Designing a minibinder against a Spirosoma DUF6965 protein

The target is a DUF6965 domain-containing protein from Spirosoma: MQDDDLELINYFENRHLPKPPFRLSASEIINDLPGYIAVQFSHLRSGMSAGSARDKLKRLKERLEEQQNNQLT

The starting minibinder, our first template, is: SPLSAAEEERERELELMAITIILFLAAEEEVLERAIEEARGRTREVAEFMLRVIEEGDGTIDEIAEELMSRGYTAEDLDEAFQIYLRVAAQ

In silico complex, binder last:
């Protein structure tokens, strides 16, 4: 599992959480990205179709869910 | 120059839109359909546009942001639409 891929999806999903006063703007998110995630962000934006980007994001979410389900029990 | 500053503001707006578009691309279609039923006006138009993007998958995220901007929508319009999605998803 690529840690930068997991960190990317977690970073974007955490943006939607209502946790005042700690909500980050999209500009702050972009400026705070680690370099390897910034490369992935650029690739998502312009390096593939929206359909391909959606497929990648859904696979990342499935891997995260599988990891959580495989822990314990 | 004023042109350079205006170009920077436009690029920043496109970057903000791209982030929200990425969040929409991870969305569940059925939840987005319910969010559209609750949305009104500009917010509903944006959510409907994003559902079509999800269904068709054509174009890059940057091209989609450019298209929304050309239709007069802003990053704030996208954020507002995604907030409705999040509220419905939490139900």
């Amino acid at each position: 599992m690529q840690d930068d891929d997991l960190e990317l999806i977690n970073y974007f999903e955490n943006r939607h959480l209502p946790k005042p006063p700690f909500r980050l703007s999209a500009s702050e998110i972009i400026n705070d990205l680690p370099g390897y995630i910034a490369v992935q962000f650029s690739h998502l934006r312009s390096g593939m179709s929206a359909g391909s980007a959606r497929d990648k994001l859904k696979r990342l979410k499935e891997r995260l869910e599988e990891q959580q389900n495989n822990q314990l029990t | 120059s004023p042109l350079s500053a205006a170009e920077e503001e436009r690029e920043r707006e496109l970057e903000l839109m791209a982030i929200t578009i990425i969040l929409f691309l991870a969305a569940e279609e059925e939840v987005l359909e319910r969010a559209i039923e609750e949305a009104r006006g500009r917010t509903r138009e944006v959510a409907e546009f994003m559902l079509r993007v999800i269904e068709e998958g054509d174009g890059t995220i940057d091209e989609i942001a450019e298209e929304l901007m050309s239709r007069g929508y802003t990053a704030e319009d996208l954020d507002e639409a995604f907030q409705i999605y999040l509220r419905v998803a939490a139900q």

The structures and effects described here are all model predictions, and none has been tested experimentally.

Round 1 makes the mutations L25Y and G57F. L25, on the binder's first helix, rests against target A50 and R54, while G57, in a loop, shares a backbone hydrogen bond with target G51. Our model estimates that the pair greatly diminishes binding. It cannot place the variant reliably, perhaps because aromatic rings are too bulky where the chains run close together.

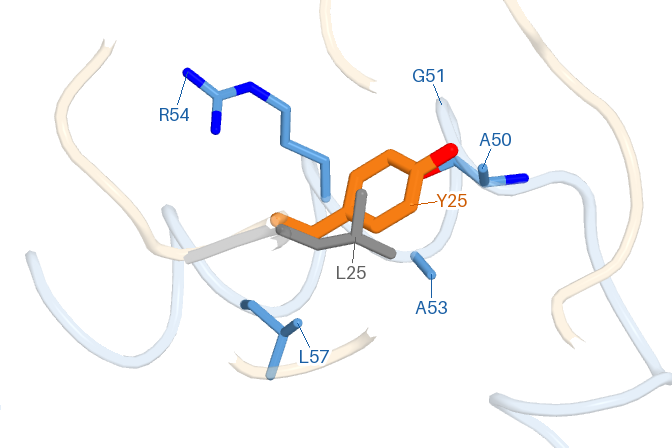
L25Y overlaid on the template's pose near target A50, R54 and L57, with the old side chain gray, the new one orange and target residues blue. Dashes in these pictures mark polar contacts in a single prediction; the text goes by what most predictions agree on, which may be fewer bonds.

Round 2 tries I61Y and D62E on the fourth helix. Both original residues bond backbone to backbone with target R45, and D62 also forms a salt bridge with it. The pair is likely a major setback. No dependable complex emerges; the larger side chains may disturb the spacing around that arginine, even though glutamate keeps the negative charge.

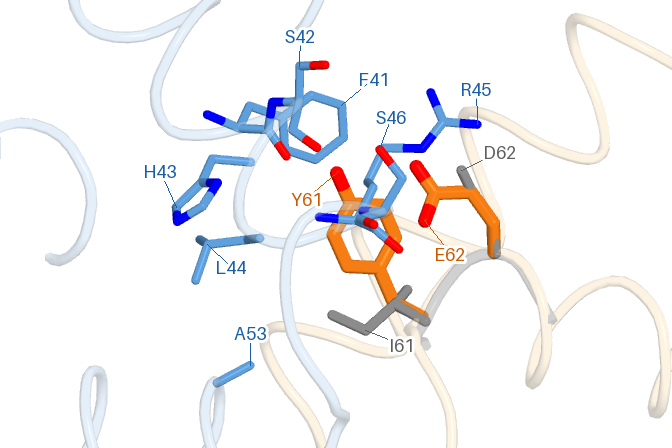
I61Y and D62E overlaid on the template's pose near target L44, R45 and S46.

Round 3 combines I19K and V53I. I19 sits among target F12, A26, I29, I30 and F41, while V53 grazes target A50. The variant is predicted to bind less strongly. Its placement is uncertain, but burying a charged lysine in such a greasy patch is a plausible cost.

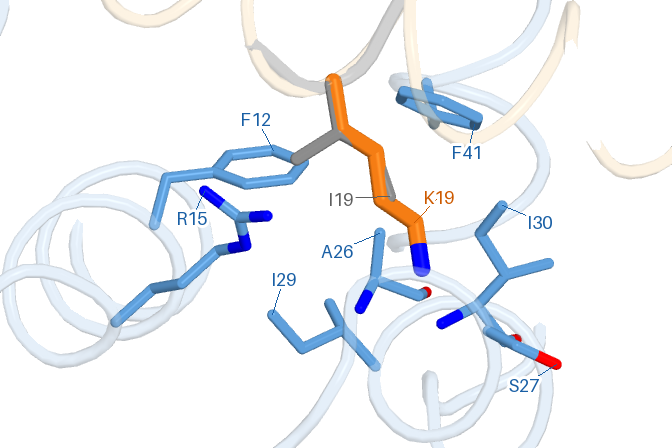
I19K overlaid on the template's pose near target F12, I29, I30 and F41.

Round 4 puts I19M in that same patch and adds D79Y, at a fifth-helix position with no consistent target contact. The predicted effect on binding is roughly null, and the template stays. The binder shifts: M19 keeps only target I29 and F41, binder L16 leaves target S27, and Y79 finds no steady partner. Methionine is presumably tolerated because it is nonpolar.

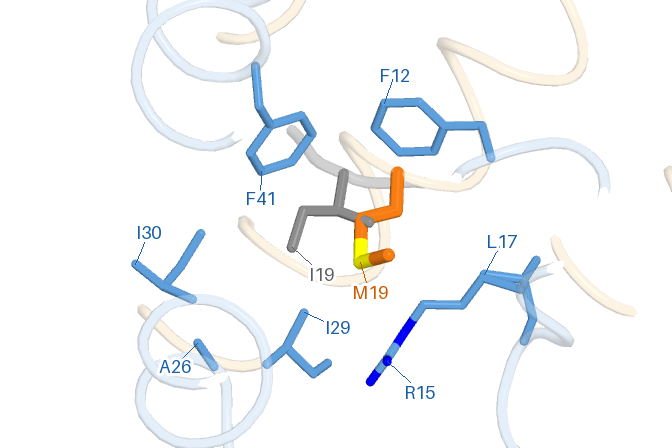
I19M beside target F12, I29, I30 and F41.

Round 5 makes I22L and A26M on the first helix. I22 lies against target F12, F41, L44 and L57, while the binder's A26 only skims target R54, L57 and K61. Our model estimates that the pair boosts binding, so it becomes the template. M26 now meets target L57, which L22 gives up while keeping its other partners, and binder I19 loses target A26. Methionine may fill space that alanine leaves empty, though the two mutations cannot be separated.

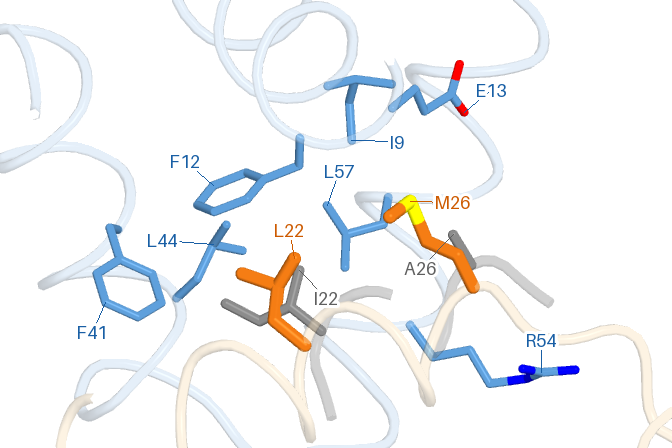
I22L and A26M with target F12, F41, L44 and L57.

Round 6 tries R12N and G59M. R12 has no lasting target contact, and the backbone of loop residue G59 bonds to that of target A50. The pair is likely a severe setback. The model finds no convincing arrangement. Glycine allows backbone shapes that other residues resist, and this loop may need one.

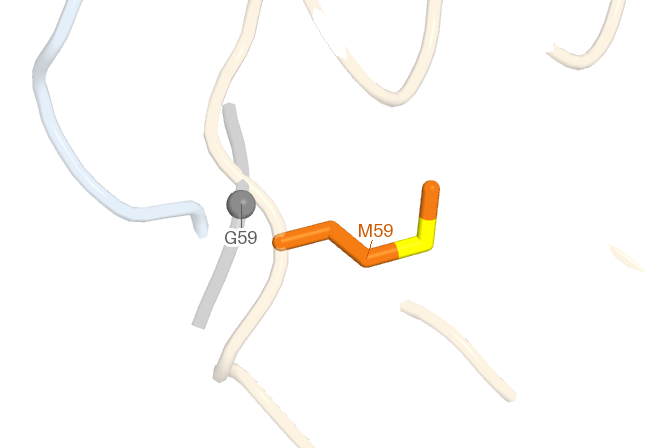
G59M, with no target residue near enough to be drawn.

Round 7 brings I19V, L22I, L23W and D79E. In the template, I19 touches target I30 and F41; L22 meets target F12, F41 and L44; L23 lies on target F12 and H16; and D79 brushes target L24. The variant is expected to bind more strongly, and all four mutations join M26 in the template.

V19 now contacts target F12, A26, I29, I30 and F41, and I22 regains target L57. W23 rests on target F12 and A26 and hydrogen-bonds to the former's backbone, while E79 bonds to the latter's. Elsewhere, binder R12 gains hydrogen bonds to target S27 and N31 and binder L25 reaches target L57, although binder E15 loses a salt bridge to target R45. The smaller valine may let the helix settle, while tryptophan offers both a broad surface and a hydrogen bond donor, but credit belongs to the set.

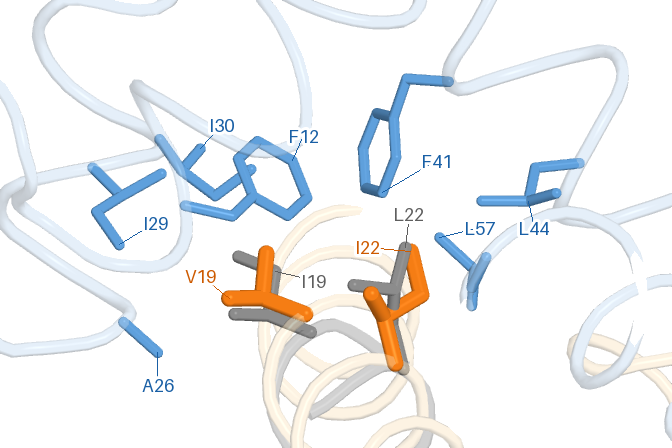
I19V and L22I among target F12, I30, F41, L44 and L57.

Round 8 pairs R12N with I54D. R12 now hydrogen-bonds to target S27 and N31, and I54, on the third helix, leans on target R54. The predicted effect on binding is unfavorable. The binder moves, N12 merely grazes target A26, and D54 trades packing for a backbone hydrogen bond with target R54. Binder E15, L16 and A18 lose contacts too. Asparagine may be too short to reach arginine's partners.

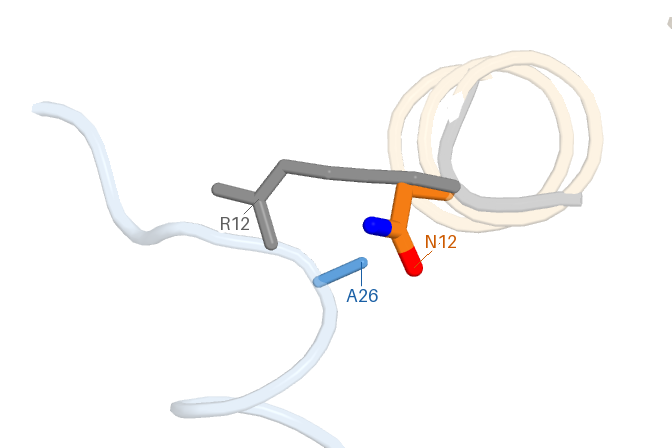
R12N near target A26, with the template overlaid on the new pose.

Round 9 makes L14N, A18D, W23L and I54R. L14 skims target R45, A18 sits against target F41 and R45, W23 engages target F12 and A26, and I54 meets target R54. Our model estimates that the set sharply diminishes binding. With no reliable structure, the suspects include a charge pressed against target F41, the missing tryptophan and repulsion between arginines.

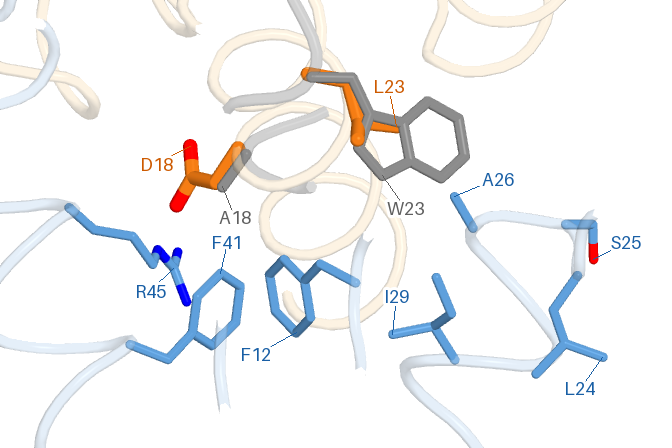
W23L and A18D overlaid on the template's pose near target F12, A26, F41 and R45.

Round 10 tries L14D, L25S, D62Y and E79N. L14 brushes target R45 and D62 forms a salt bridge with it; L25 covers target R54 and L57; and E79 bonds to target A26. The set is likely a large setback. The model cannot settle on a complex. Serine offers little nonpolar surface and tyrosine cannot form the salt bridge, and either could matter.

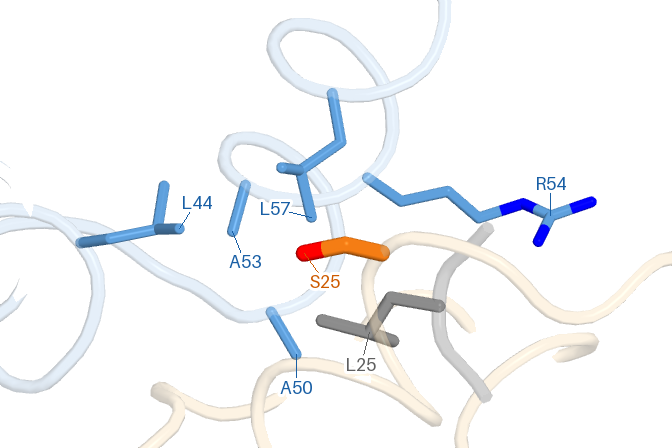
L25S overlaid on the template's pose near target A50, R54 and L57.

Round 11 combines V19R and M26A. V19 occupies the patch around target F12 and F41, and M26 touches target E13 and L57. The variant is predicted to bind far less strongly. In a shifted pose, R19 meets target G35 and F41, the new alanine hardly reaches the target, and binder R12 loses its hydrogen bonds. The patch seems unable to house a long, charged side chain.

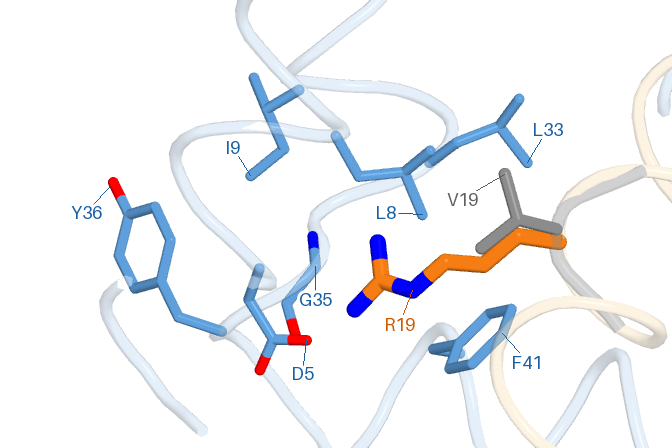
V19R near target G35, Y36 and F41, with the template overlaid on the new pose.

Round 12 makes E15F, M26L, I54V and I64L. E15 touches target I30, M26 meets target E13 and L57, I54 rests on target R54, and I64 skims target A50. The computed effect on binding is unfavorable. F15 spreads over target I29, I30, L33 and F41, L26 meets target L57 and K61, and V54 and L64 keep the old contacts. But the binder shifts, losing R12's hydrogen bonds and L16's contact with target S27, which may outweigh the added packing.

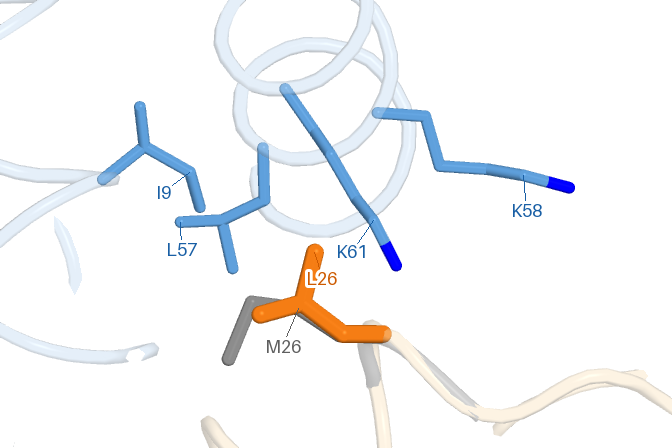
M26L near target L57 and K61, with the template overlaid on the new pose.

Round 13 tries L14K and T20V on the first helix, where L14 lightly touches target R45 and T20 grazes target A26. Our model estimates that the pair boosts binding, and both enter the template. The new side chains remain peripheral, but binder E15 swaps target I30 for a salt bridge with target R45, and binder V19 loses target I29. The contacts do not clearly explain the gain, which may be indirect.

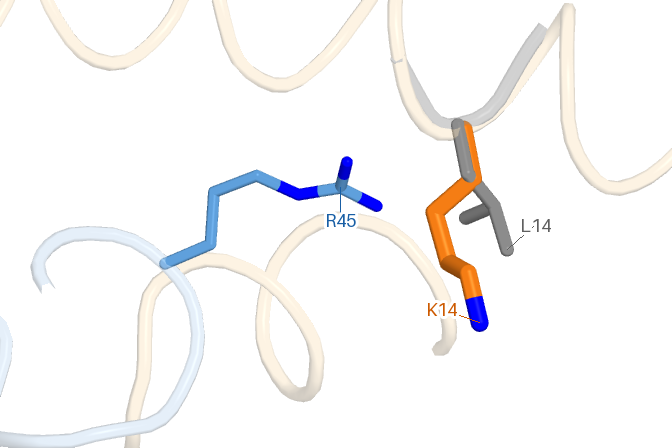
L14K beside target R45.

Round 14 pairs L16H with E79M. L16 lies across target A26, S27 and I30, and E79 bonds to the backbone of target A26. The pair is likely a major setback. H16 keeps only target A26, M79 moves to target P18 and F22, and binder R12 loses its hydrogen bonds. The new greasy contacts seem a poor exchange for leucine's fit and the polar links.

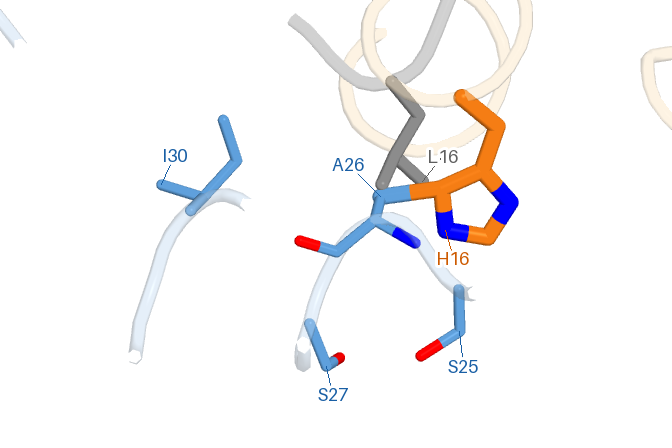
L16H with target A26, S27 and I30.

Round 15 makes G57H and E79I, replacing residues that hydrogen-bond to the backbones of target G51 and A26, respectively. The variant is expected to bind much less strongly. H57 touches target G51 without the bond, and I79 rests on target F22. Binder W23 loses its hydrogen bond as well, and binder L25 leaves target L57. A side chain at position 57 may hold the loop away from the target.

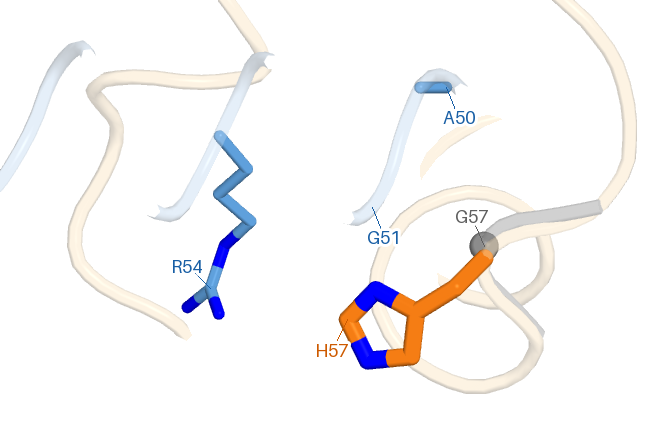
G57H near target A50, G51 and R54.

Round 16 tries W23L and M26A. W23 bonds to target F12's backbone and touches target A26 and I29, while M26 meets target E13 and L57. The predicted effect on binding is strongly unfavorable. L23 simply rests on target F12, and the alanine makes only a backbone hydrogen bond with target K61. Binder E15's salt bridge also goes. The smaller side chains probably underfill this part of the interface.

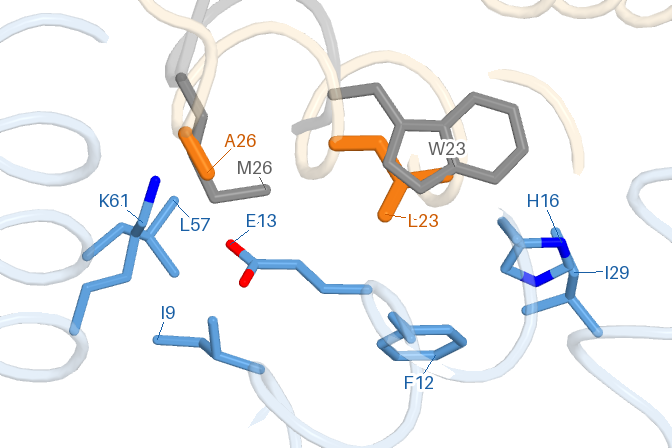
W23L and M26A with target F12, E13, I29, L57 and K61.

Round 17 combines G57K and L86V. G57 has its backbone bond to target G51, and L86, on the fifth helix, lies against target R23. Our model estimates that the pair diminishes binding. K57 contacts target G51 without that bond, V86 meets target P18 instead, and binder E15 exchanges its salt bridge for packing. Again, the loop may need glycine to approach closely.

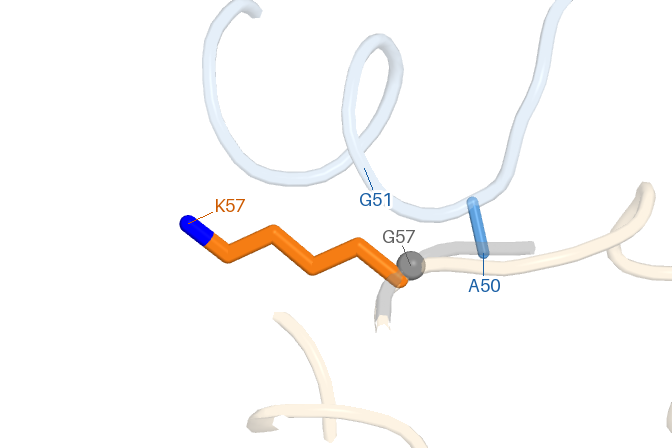
G57K next to target A50 and G51.

Round 18 makes V19D and L25E. V19 nestles among target F12, A26, I30 and F41, and L25 covers target R54 and L57. The pair is likely a severe setback. No trustworthy pose results. Although glutamate could in principle pair with target R54, stripping water from acids at these packed sites probably costs too much.

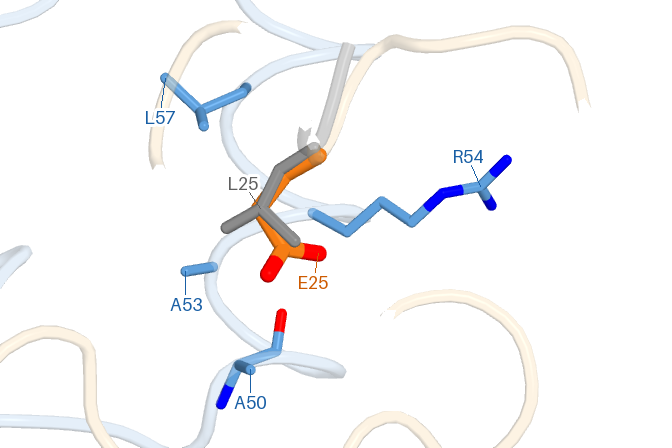
L25E overlaid on the template's pose near target A50, R54 and L57.

The best design is the template from round 13, which is predicted to bind far better than the start. It carries L14K, I19V, T20V, L23W, A26M and D79E, with position 22 back at isoleucine.

Its sequence is: SPLSAAEEEREREKELMAVVIIWFLMAEEEVLERAIEEARGRTREVAEFMLRVIEEGDGTIDEIAEELMSRGYTAEDLEEAFQIYLRVAAQ

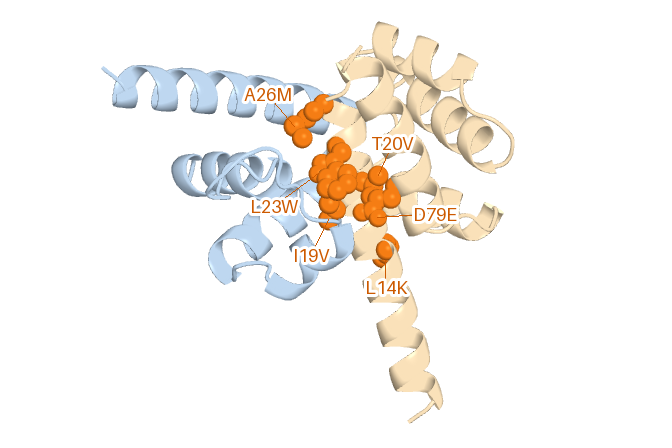
The final complex, with the target pale blue, the binder pale orange and side chains that differ from the start as orange spheres.

What does this target want? Mutations always come in groups here, so each preference is an inference. The predictions favor a nonpolar face on the binder's first helix, laid over target F12, I30, F41, L44 and L57. That means a small A18, a compact V19, aliphatic L16, I22 and L25, and the larger W23 and M26 to fill out the surface.

Around that core, they favor polar side chains of suitable reach: binder R12 for target S27 and N31, binder E15 and D62 for target R45, and binder E79 for the backbone of target A26. They also favor keeping binder I54 and I61 against the target's arginines, and glycines at 57 and 59, where the backbones meet.

The changes to avoid, by these predictions, are charges at binder positions 18, 19 and 25, smaller residues at 23 and 26, and extra bulk in the glycine loop or at 61 and 62. Added hydrophobic contact does not appear to pay when it displaces the hydrogen bonds around the rim.